Side-chain substitutions in a minibinder against a lumazine-binding protein

The starting design was a helical binder of 68 residues, set against a lumazine-binding protein from Clonostachys, possibly a single domain of it.

Target sequence: MTSNAKPIPTAEYDAVIAAAQHYFDSLKKADRGLLEDAFHEDATMTGWFLNGTLSKGSYRDLYGYYKAYGPAVDIKARADVIGMTPTTAVVRAEMEGTPDNPYVDFLTLIKVDGKWKIISKVFHAYEKQ

Starting design: LKEELEKMTLRELAMFVDRFIATLNSKNRQELYKRTIAILTDDGLDDRASVEAIAKLVQEIYDKNKAQ

Modelled complex:
């Protein structure tokens, strides 16, 4: 028996984008609470910084980033959903105006208890323009 | 080194660490990054205490990297 039902309603795409928006808002305000709203408690963050270090570990390393660099008051951010299933998503997140340098993240999200949460952030750091 | 770094604000020191870390070998880069983040995320430290801890750490890593 094969269903021809639309598997992903538009509202689910909107919910995924809203989760990414909480992350952008946390950067803008250097706000741990907004960050915790966006990220799963077990979420990881991995990527190369421009200075040649490999970040790896908990997304909570961003607490230190917020303390060191402060709010990204002039952030310009964009999220595009590049993958969706009923319980998983991939978002390309582009961020300019961050205090140190621009970034692009690939965010993997999972739906848990009806809420979309970022479970993995993998990022690339770009030189300032 | 350490004495001059202790005069900085936390944000100035973080920017210094960002540039300094690029001069180190790979192993010392990873060590300095990890230990700096641990200091920055320690809610028991105010900014002055964080600066002092990071300045001490930078001196330690500088001496270690120089000997390698």
């Amino acid at each position: 028996m094969t269903s021809n039902a639309k598997p992903i309603p538009t509202a689910e795409y909107d919910a995924v984008i809203a989760a990414a928006q909480h992350y952008f808002d946390s950067l803008k305000k250097a706000d741990r609470g907004l960050l915790e709203d966006a990220f799963h408690e077990d979420a990881t963050m991995t990527g190369w910084f421009l200075n040649g270090t490999l970040s790896k570990g908990s997304y909570r390393d961003l607490y230190g980033y917020y303390k060191a660099y402060g709010p990204a008051v002039d952030i310009k951010a964009r999220a595009d959903v590049i993958g969706m299933t009923p319980t998983t998503a991939v978002v390309r997140a582009e961020m300019e105006g961050t205090p140190d340098n621009p970034y692009v993240d690939f965010l993997t999200l999972i739906k848990v208890d009806g809420k979309w949460k970022i479970i993995s952030k993998v990022f690339h750091a770009y030189e300032k323009q | 080194l350490k004495e001059e770094l202790e005069k900085m604000t936390l944000r100035e020191l973080a920017m210094f660490v960002d540039r300094f870390i690029a001069t180190l070998n790979s192993k010392n880069r990873q060590e300095l990054y990890k230990r700096t983040i641990a200091i920055l995320t320690d809610d028991g430290l105010d900014d002055r205490a964080s600066v002092e801890a990071i300045a001490k750490l930078v001196q330690e890593i500088y001496d270690k990297n120089k000997a390698q």

The binder's second helix laid L10 and A14 against the target's K67 and A68, while D18, I21 and A22 gathered around N51 in a target loop. On the third helix, Q30 and Y33 met the target's strands at F49 and T53 to S55, and I37, L40 and T41 followed a target helix at D61, G64 and Y63. Just beyond, the binder's D43 formed a salt bridge with the target's R32.

Every structure and binding outcome here came from computation rather than experiment. Each trial made its substitutions in the best design so far, which we will call the template.

1. Predicted affinity following N25R turned out essentially unchanged. Neither asparagine nor arginine at this binder loop position held a steady contact with the target, so the added charge apparently had no partner. The starting design remained the template.

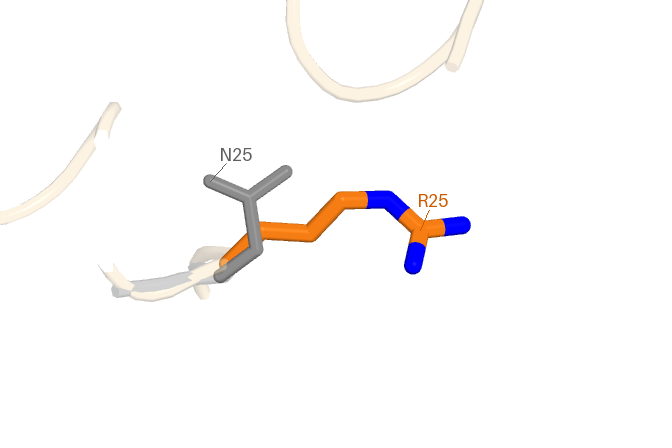
N25R, with no target residue near enough to draw; in the close-ups, old side chains are gray, new ones orange and target residues blue. The close-ups each come from a single predicted structure, whose polar contacts are dashed; the discussion ignores those that don't recur across predictions.

2. For the variant with D18Q and A22R, predicted affinity was lower than the template's. Glutamine kept the hydrogen bond to the target's N51 and added one to Y69, arginine still lay against N51, and the binder's R29 reached the backbone of the target's G52. These gains do not explain the decline, and both substitutions were dropped.

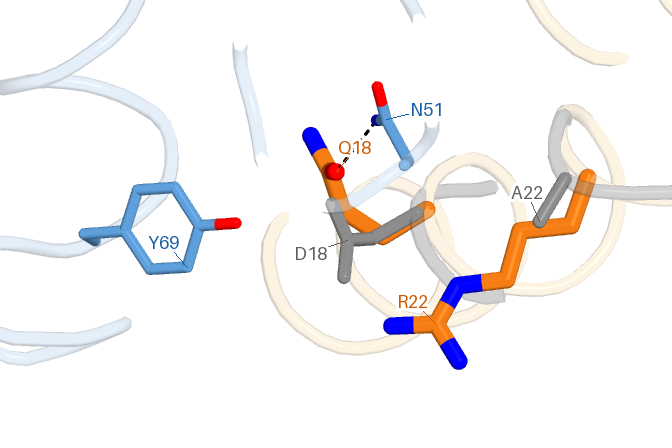
D18Q and A22R with the target's N51 and Y69.

3. The I21K variant's predicted binding outperformed the template's. Lysine rested against the target's N51, as isoleucine had, but its surroundings shifted. The binder's R11 and R29 gained hydrogen bonds to the target backbone at Y69 and N51. D18 now bonded N51 through its backbone instead of its side chain, and A14 eased away from the target's A68. A flexible, charged residue may suit this polar loop better than a branched hydrophobic one, letting its neighbours settle. I21K was carried forward.

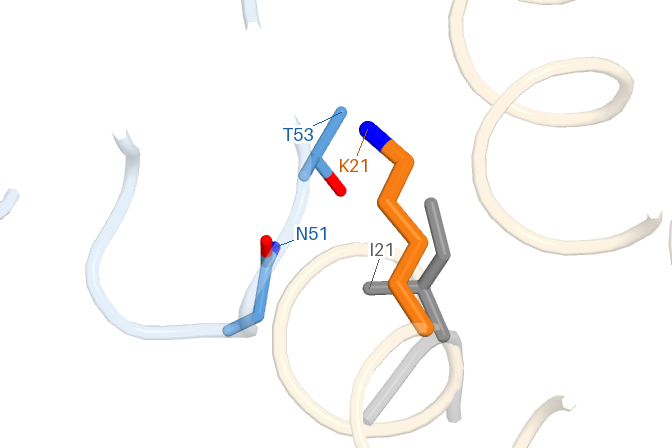
I21K with the target's N51 and T53.

4. Once D18S and R29E were introduced, the design became a far weaker binder in prediction, with no reliable placement on the target. In the template, D18 hydrogen-bonded to the target's N51 and Y69, and R29 to the backbone of N51 and G52. Serine has less reach, and glutamate cannot donate hydrogen bonds as arginine does, so either could have been responsible.

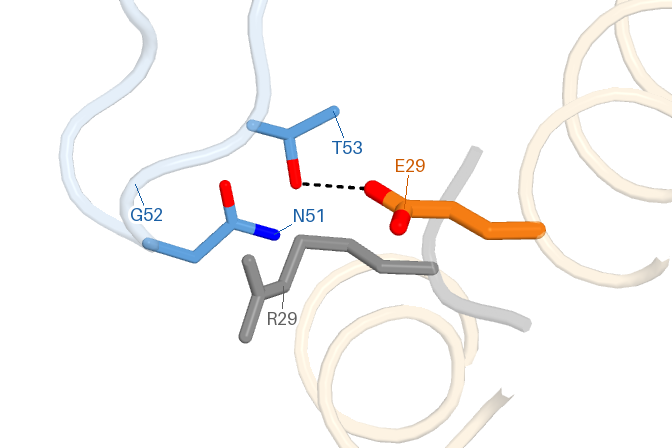
R29E with the target's N51, G52 and T53.

5. With L10W and R11E, binding was expected to decrease sharply relative to the template. L10 had leaned on the target's K67 and R11 had bonded the backbone of Y69, but the variant found no dependable position. The bulky tryptophan, the reversed charge or both may have unseated this end of the second helix.

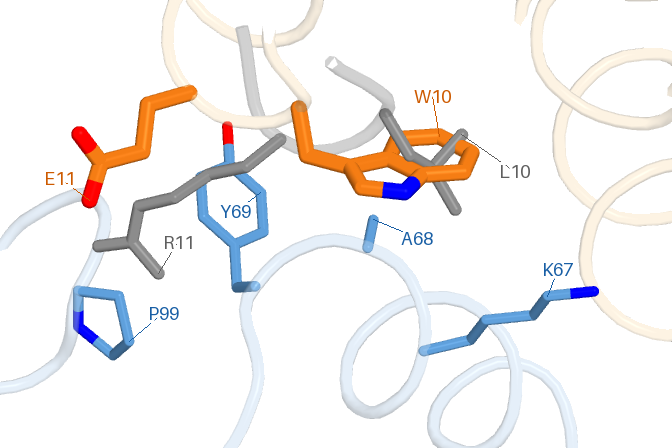
L10W and R11E laid onto the template's pose, with the target's K67, A68, Y69 and P99.

6. Due to R29K and Q30F, the modelled interaction was undermined. Lysine kept the bond to the target's N51 backbone but lost arginine's contacts with the G52 backbone and T53. Phenylalanine gave up glutamine's backbone bond to L54 and touched K56 instead. The binder's K34 gained links to the target's K56 and D61, while its L45 lost a backbone bond to K67. The new links apparently did not repay the losses.

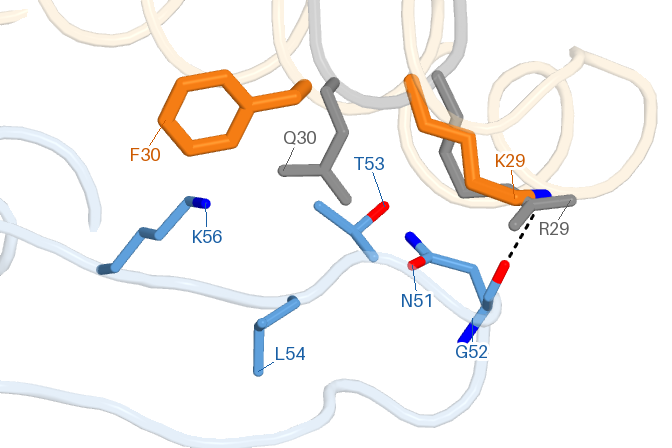
R29K and Q30F with the target's N51, G52, T53, L54 and K56.

7. Predicted affinity following M15I and D18V turned out much lower, and the binding arrangement became uncertain. M15 had rested on the target's Y69, and D18 had hydrogen-bonded to it. Valine cannot make that bond, and both replacements branch close to the backbone, which helices tend to tolerate less well. Their separate effects were unknown.

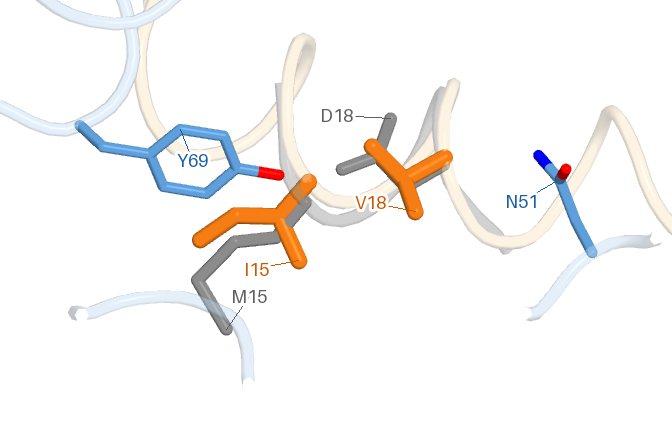
M15I and D18V with the target's N51 and Y69.

8. The variant with A22N and Y33L fell far below the template in predicted affinity, and could not be placed with confidence. A22 had sat against the target's N51. Y33 had covered F49, T53 and S55 while hydrogen-bonding to S55 and D61. Leucine offers neither the ring nor the hydroxyl, a plausible cause, though asparagine may also have crowded the loop.

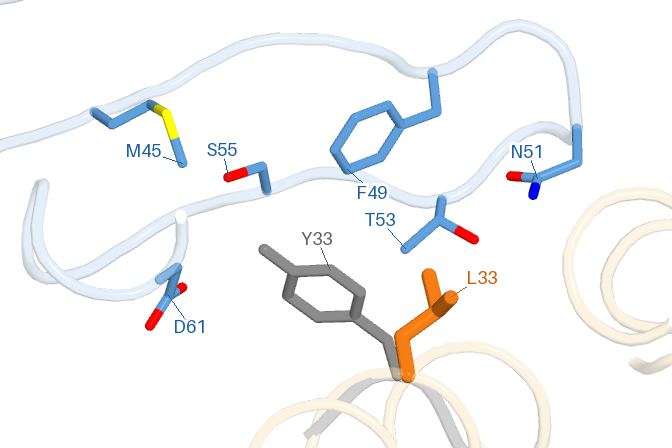
Y33L laid onto the template's pose, with target residues including F49, T53, S55 and D61.

9. The A14I variant's predicted binding underperformed the template's. Alanine had only grazed the target's A68 and Y69, whereas isoleucine pressed against A68. However, the binder's R11 lost its bond to the Y69 backbone, and L40 lost contact with A68. The larger side chain probably propped its neighbours away from the target.

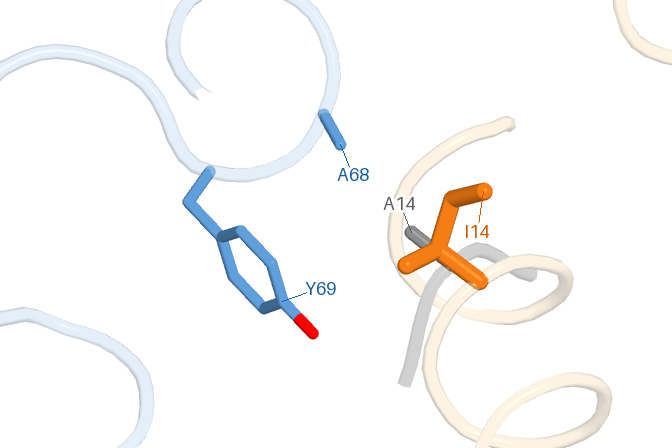
A14I with the target's A68 and Y69.

10. Once L40H was introduced, the design became a much weaker predicted binder. Histidine kept leucine's contacts with the target's G64 and A68 and added K67. The binder's A14 also closed on A68, but L45 lost its backbone bond to K67. The contacts alone hardly explain so large a fall, though a polar ring may be poorly suited to a patch of glycine and alanine.

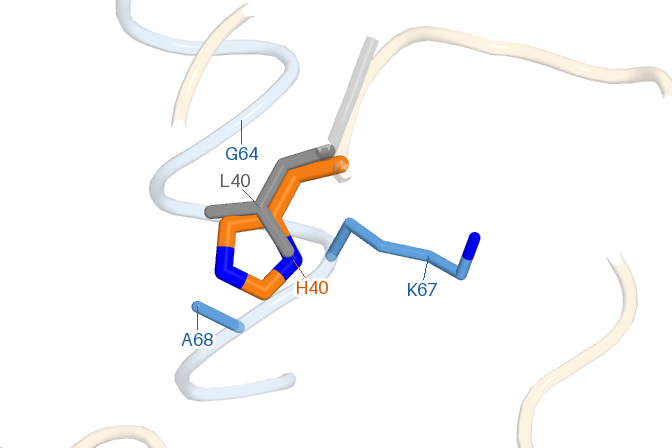
L40H with the target's G64, K67 and A68.

11. With D18L and D43E, binding was expected to fall steeply relative to the template, and no trustworthy complex emerged. Leucine removed the polar group that had bonded the target's Y69. Glutamate kept the charge that had paired with the target's R32, but its extra length may have misplaced it. Neither substitution could be singled out.

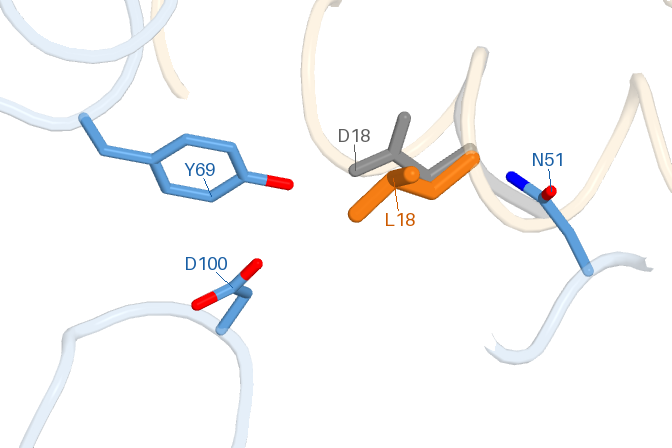
D18L laid onto the template's pose, with the target's N51, Y69 and D100.

12. Due to M15F and D18N, the modelled interaction was reinforced. Phenylalanine kept methionine's contact with the target's Y69 and extended to P99, both good partners for an aromatic ring. Asparagine gave up aspartate's bond to Y69 but held N51 through both side chain and backbone. The binder's A14 also settled against the target's A68 and Y69, and Q30 against T53. The credit could not be divided, and both substitutions joined I21K in the template.

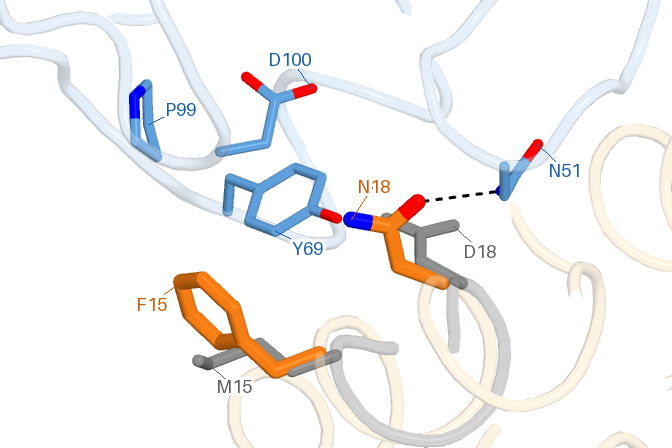
M15F and D18N with the target's N51, Y69, P99 and D100.

13. Predicted affinity following L40G turned out far lower, with the binder's position left unresolved. Glycine removed the side chain that had covered the target's G64 and A68, and may also have loosened the helix. Together with the histidine result, this suggested a need for nonpolar bulk here.

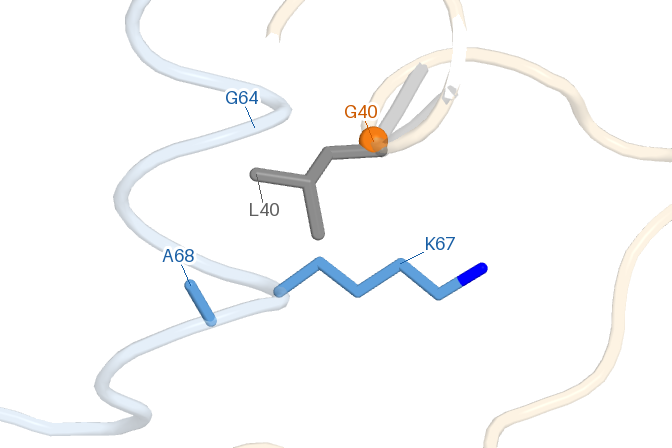
L40G laid onto the template's pose, with the target's G64, K67 and A68.

14. For the variant with R11K and R48K, predicted affinity was lower than the template's. At position 11, lysine lost arginine's bond to the target's Y69 backbone and merely brushed A68 and Y69, while the binder's A14 slipped off A68. Position 48, on the fourth helix, had no steady target contact either way, making the shorter reach at 11 the likelier cause.

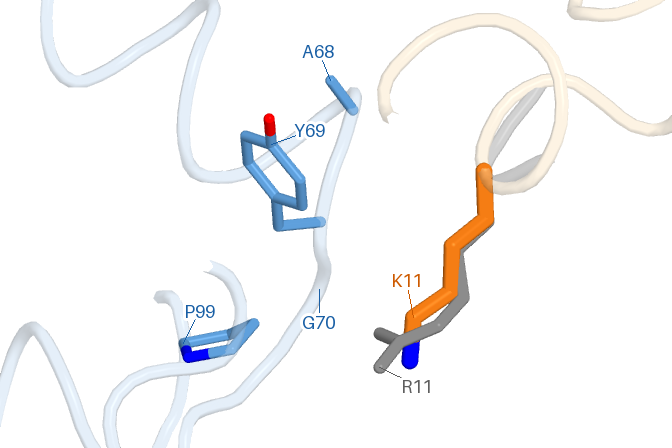
R11K with the target's A68, Y69, G70 and P99.

15. The predicted binding of the variant with R11K and A67K fell far short of the template's. The same contacts of binder positions 11 and 14 went missing, and F15 also left the target's P99. The binder's own position 67 made no lasting target contact before or after, so why this pair fared so badly was unclear.

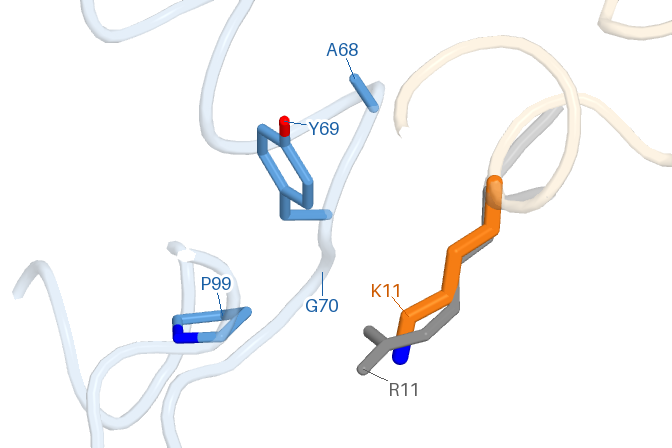
R11K in this variant, with the target's A68, Y69, G70 and P99.

16. Once D43N was introduced, the design became a far weaker predicted binder, without a well-defined placement. Asparagine is nearly the same size as aspartate but is neutral, so it cannot form the salt bridge to the target's R32. Made alone, this substitution suggested that the charge pair was an anchor.

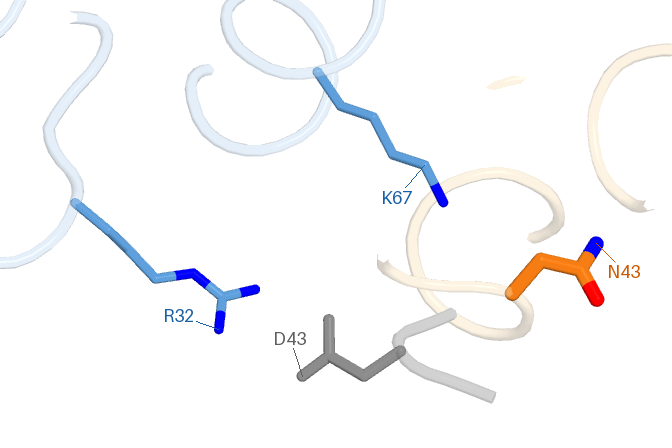
D43N laid onto the template's pose, with the target's R32 and K67.

17. With L1M, binding was expected to stay about level with the template. Neither residue at the binder's tip engaged the target steadily. Elsewhere, L40 gained contact with the target's K67 and Q30 lost contact with T53, with little net effect. The template kept its leucine.

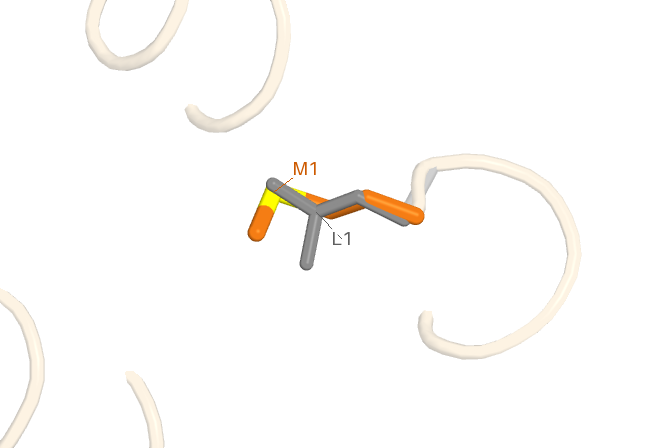
L1M, with no target residue near enough to draw.

18. Due to Q30F, this time alone, the modelled interaction was undermined. Glutamine had lain along the target's T53 and L54 and hydrogen-bonded to the L54 backbone. Phenylalanine, unable to make that bond, met K56 instead, and the binder's L45 again lost its bond to the target's K67. This strand seemed to favor a polar partner.

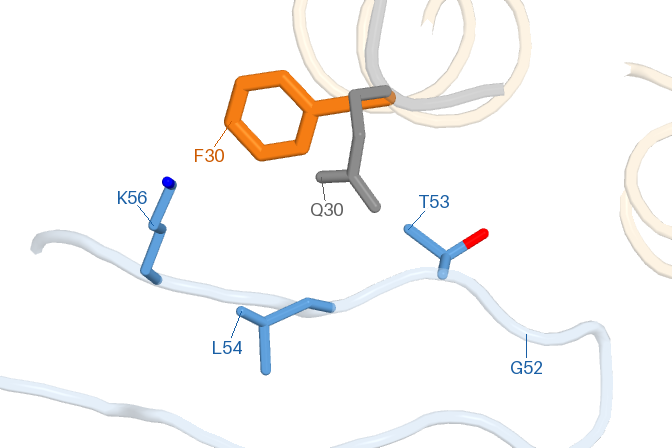
Q30F with the target's G52, T53, L54 and K56.

The best design overall came from trial 12 and carried M15F, D18N and I21K. Its predicted binding was far better than the starting design's, and its interface was modelled with confidence.

Final design: LKEELEKMTLRELAFFVNRFKATLNSKNRQELYKRTIAILTDDGLDDRASVEAIAKLVQEIYDKNKAQ

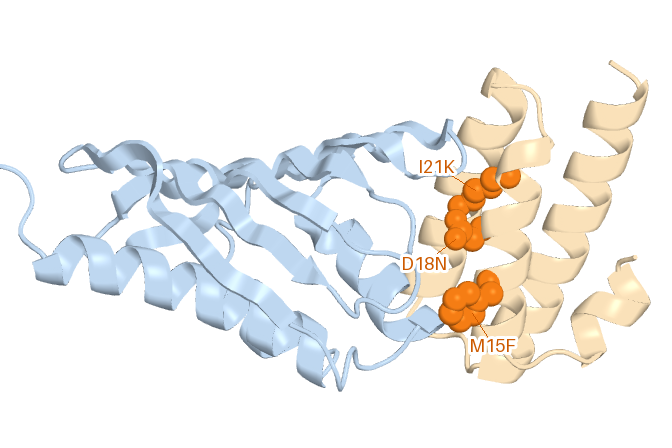
The final complex, with the target pale blue, the binder pale orange and side chains that differ from the start as orange spheres.

So what does this target want from a binder? Single substitutions gave the clearest guidance. The predictions favored aspartate at binder position 43, facing the target's R32, and leucine at 40, over G64 and A68. They also favored a small residue at 14, lysine at 21 beside N51, and glutamine at 30 to bond the L54 backbone.

Paired substitutions gave less certain support for arginines at 11 and 29 to bond the target's backbone, tyrosine at 33 across its strands, phenylalanine at 15 against Y69 and P99, and asparagine at 18 beside N51.

The predictions argued against neutralizing position 43, putting glycine or histidine at 40, adding bulk at 14 or placing phenylalanine at 30. Variants that replaced either interface arginine or made position 18 hydrophobic also fared poorly. Extra contacts did not reliably help, especially when a hydrogen bond involving backbone was lost elsewhere.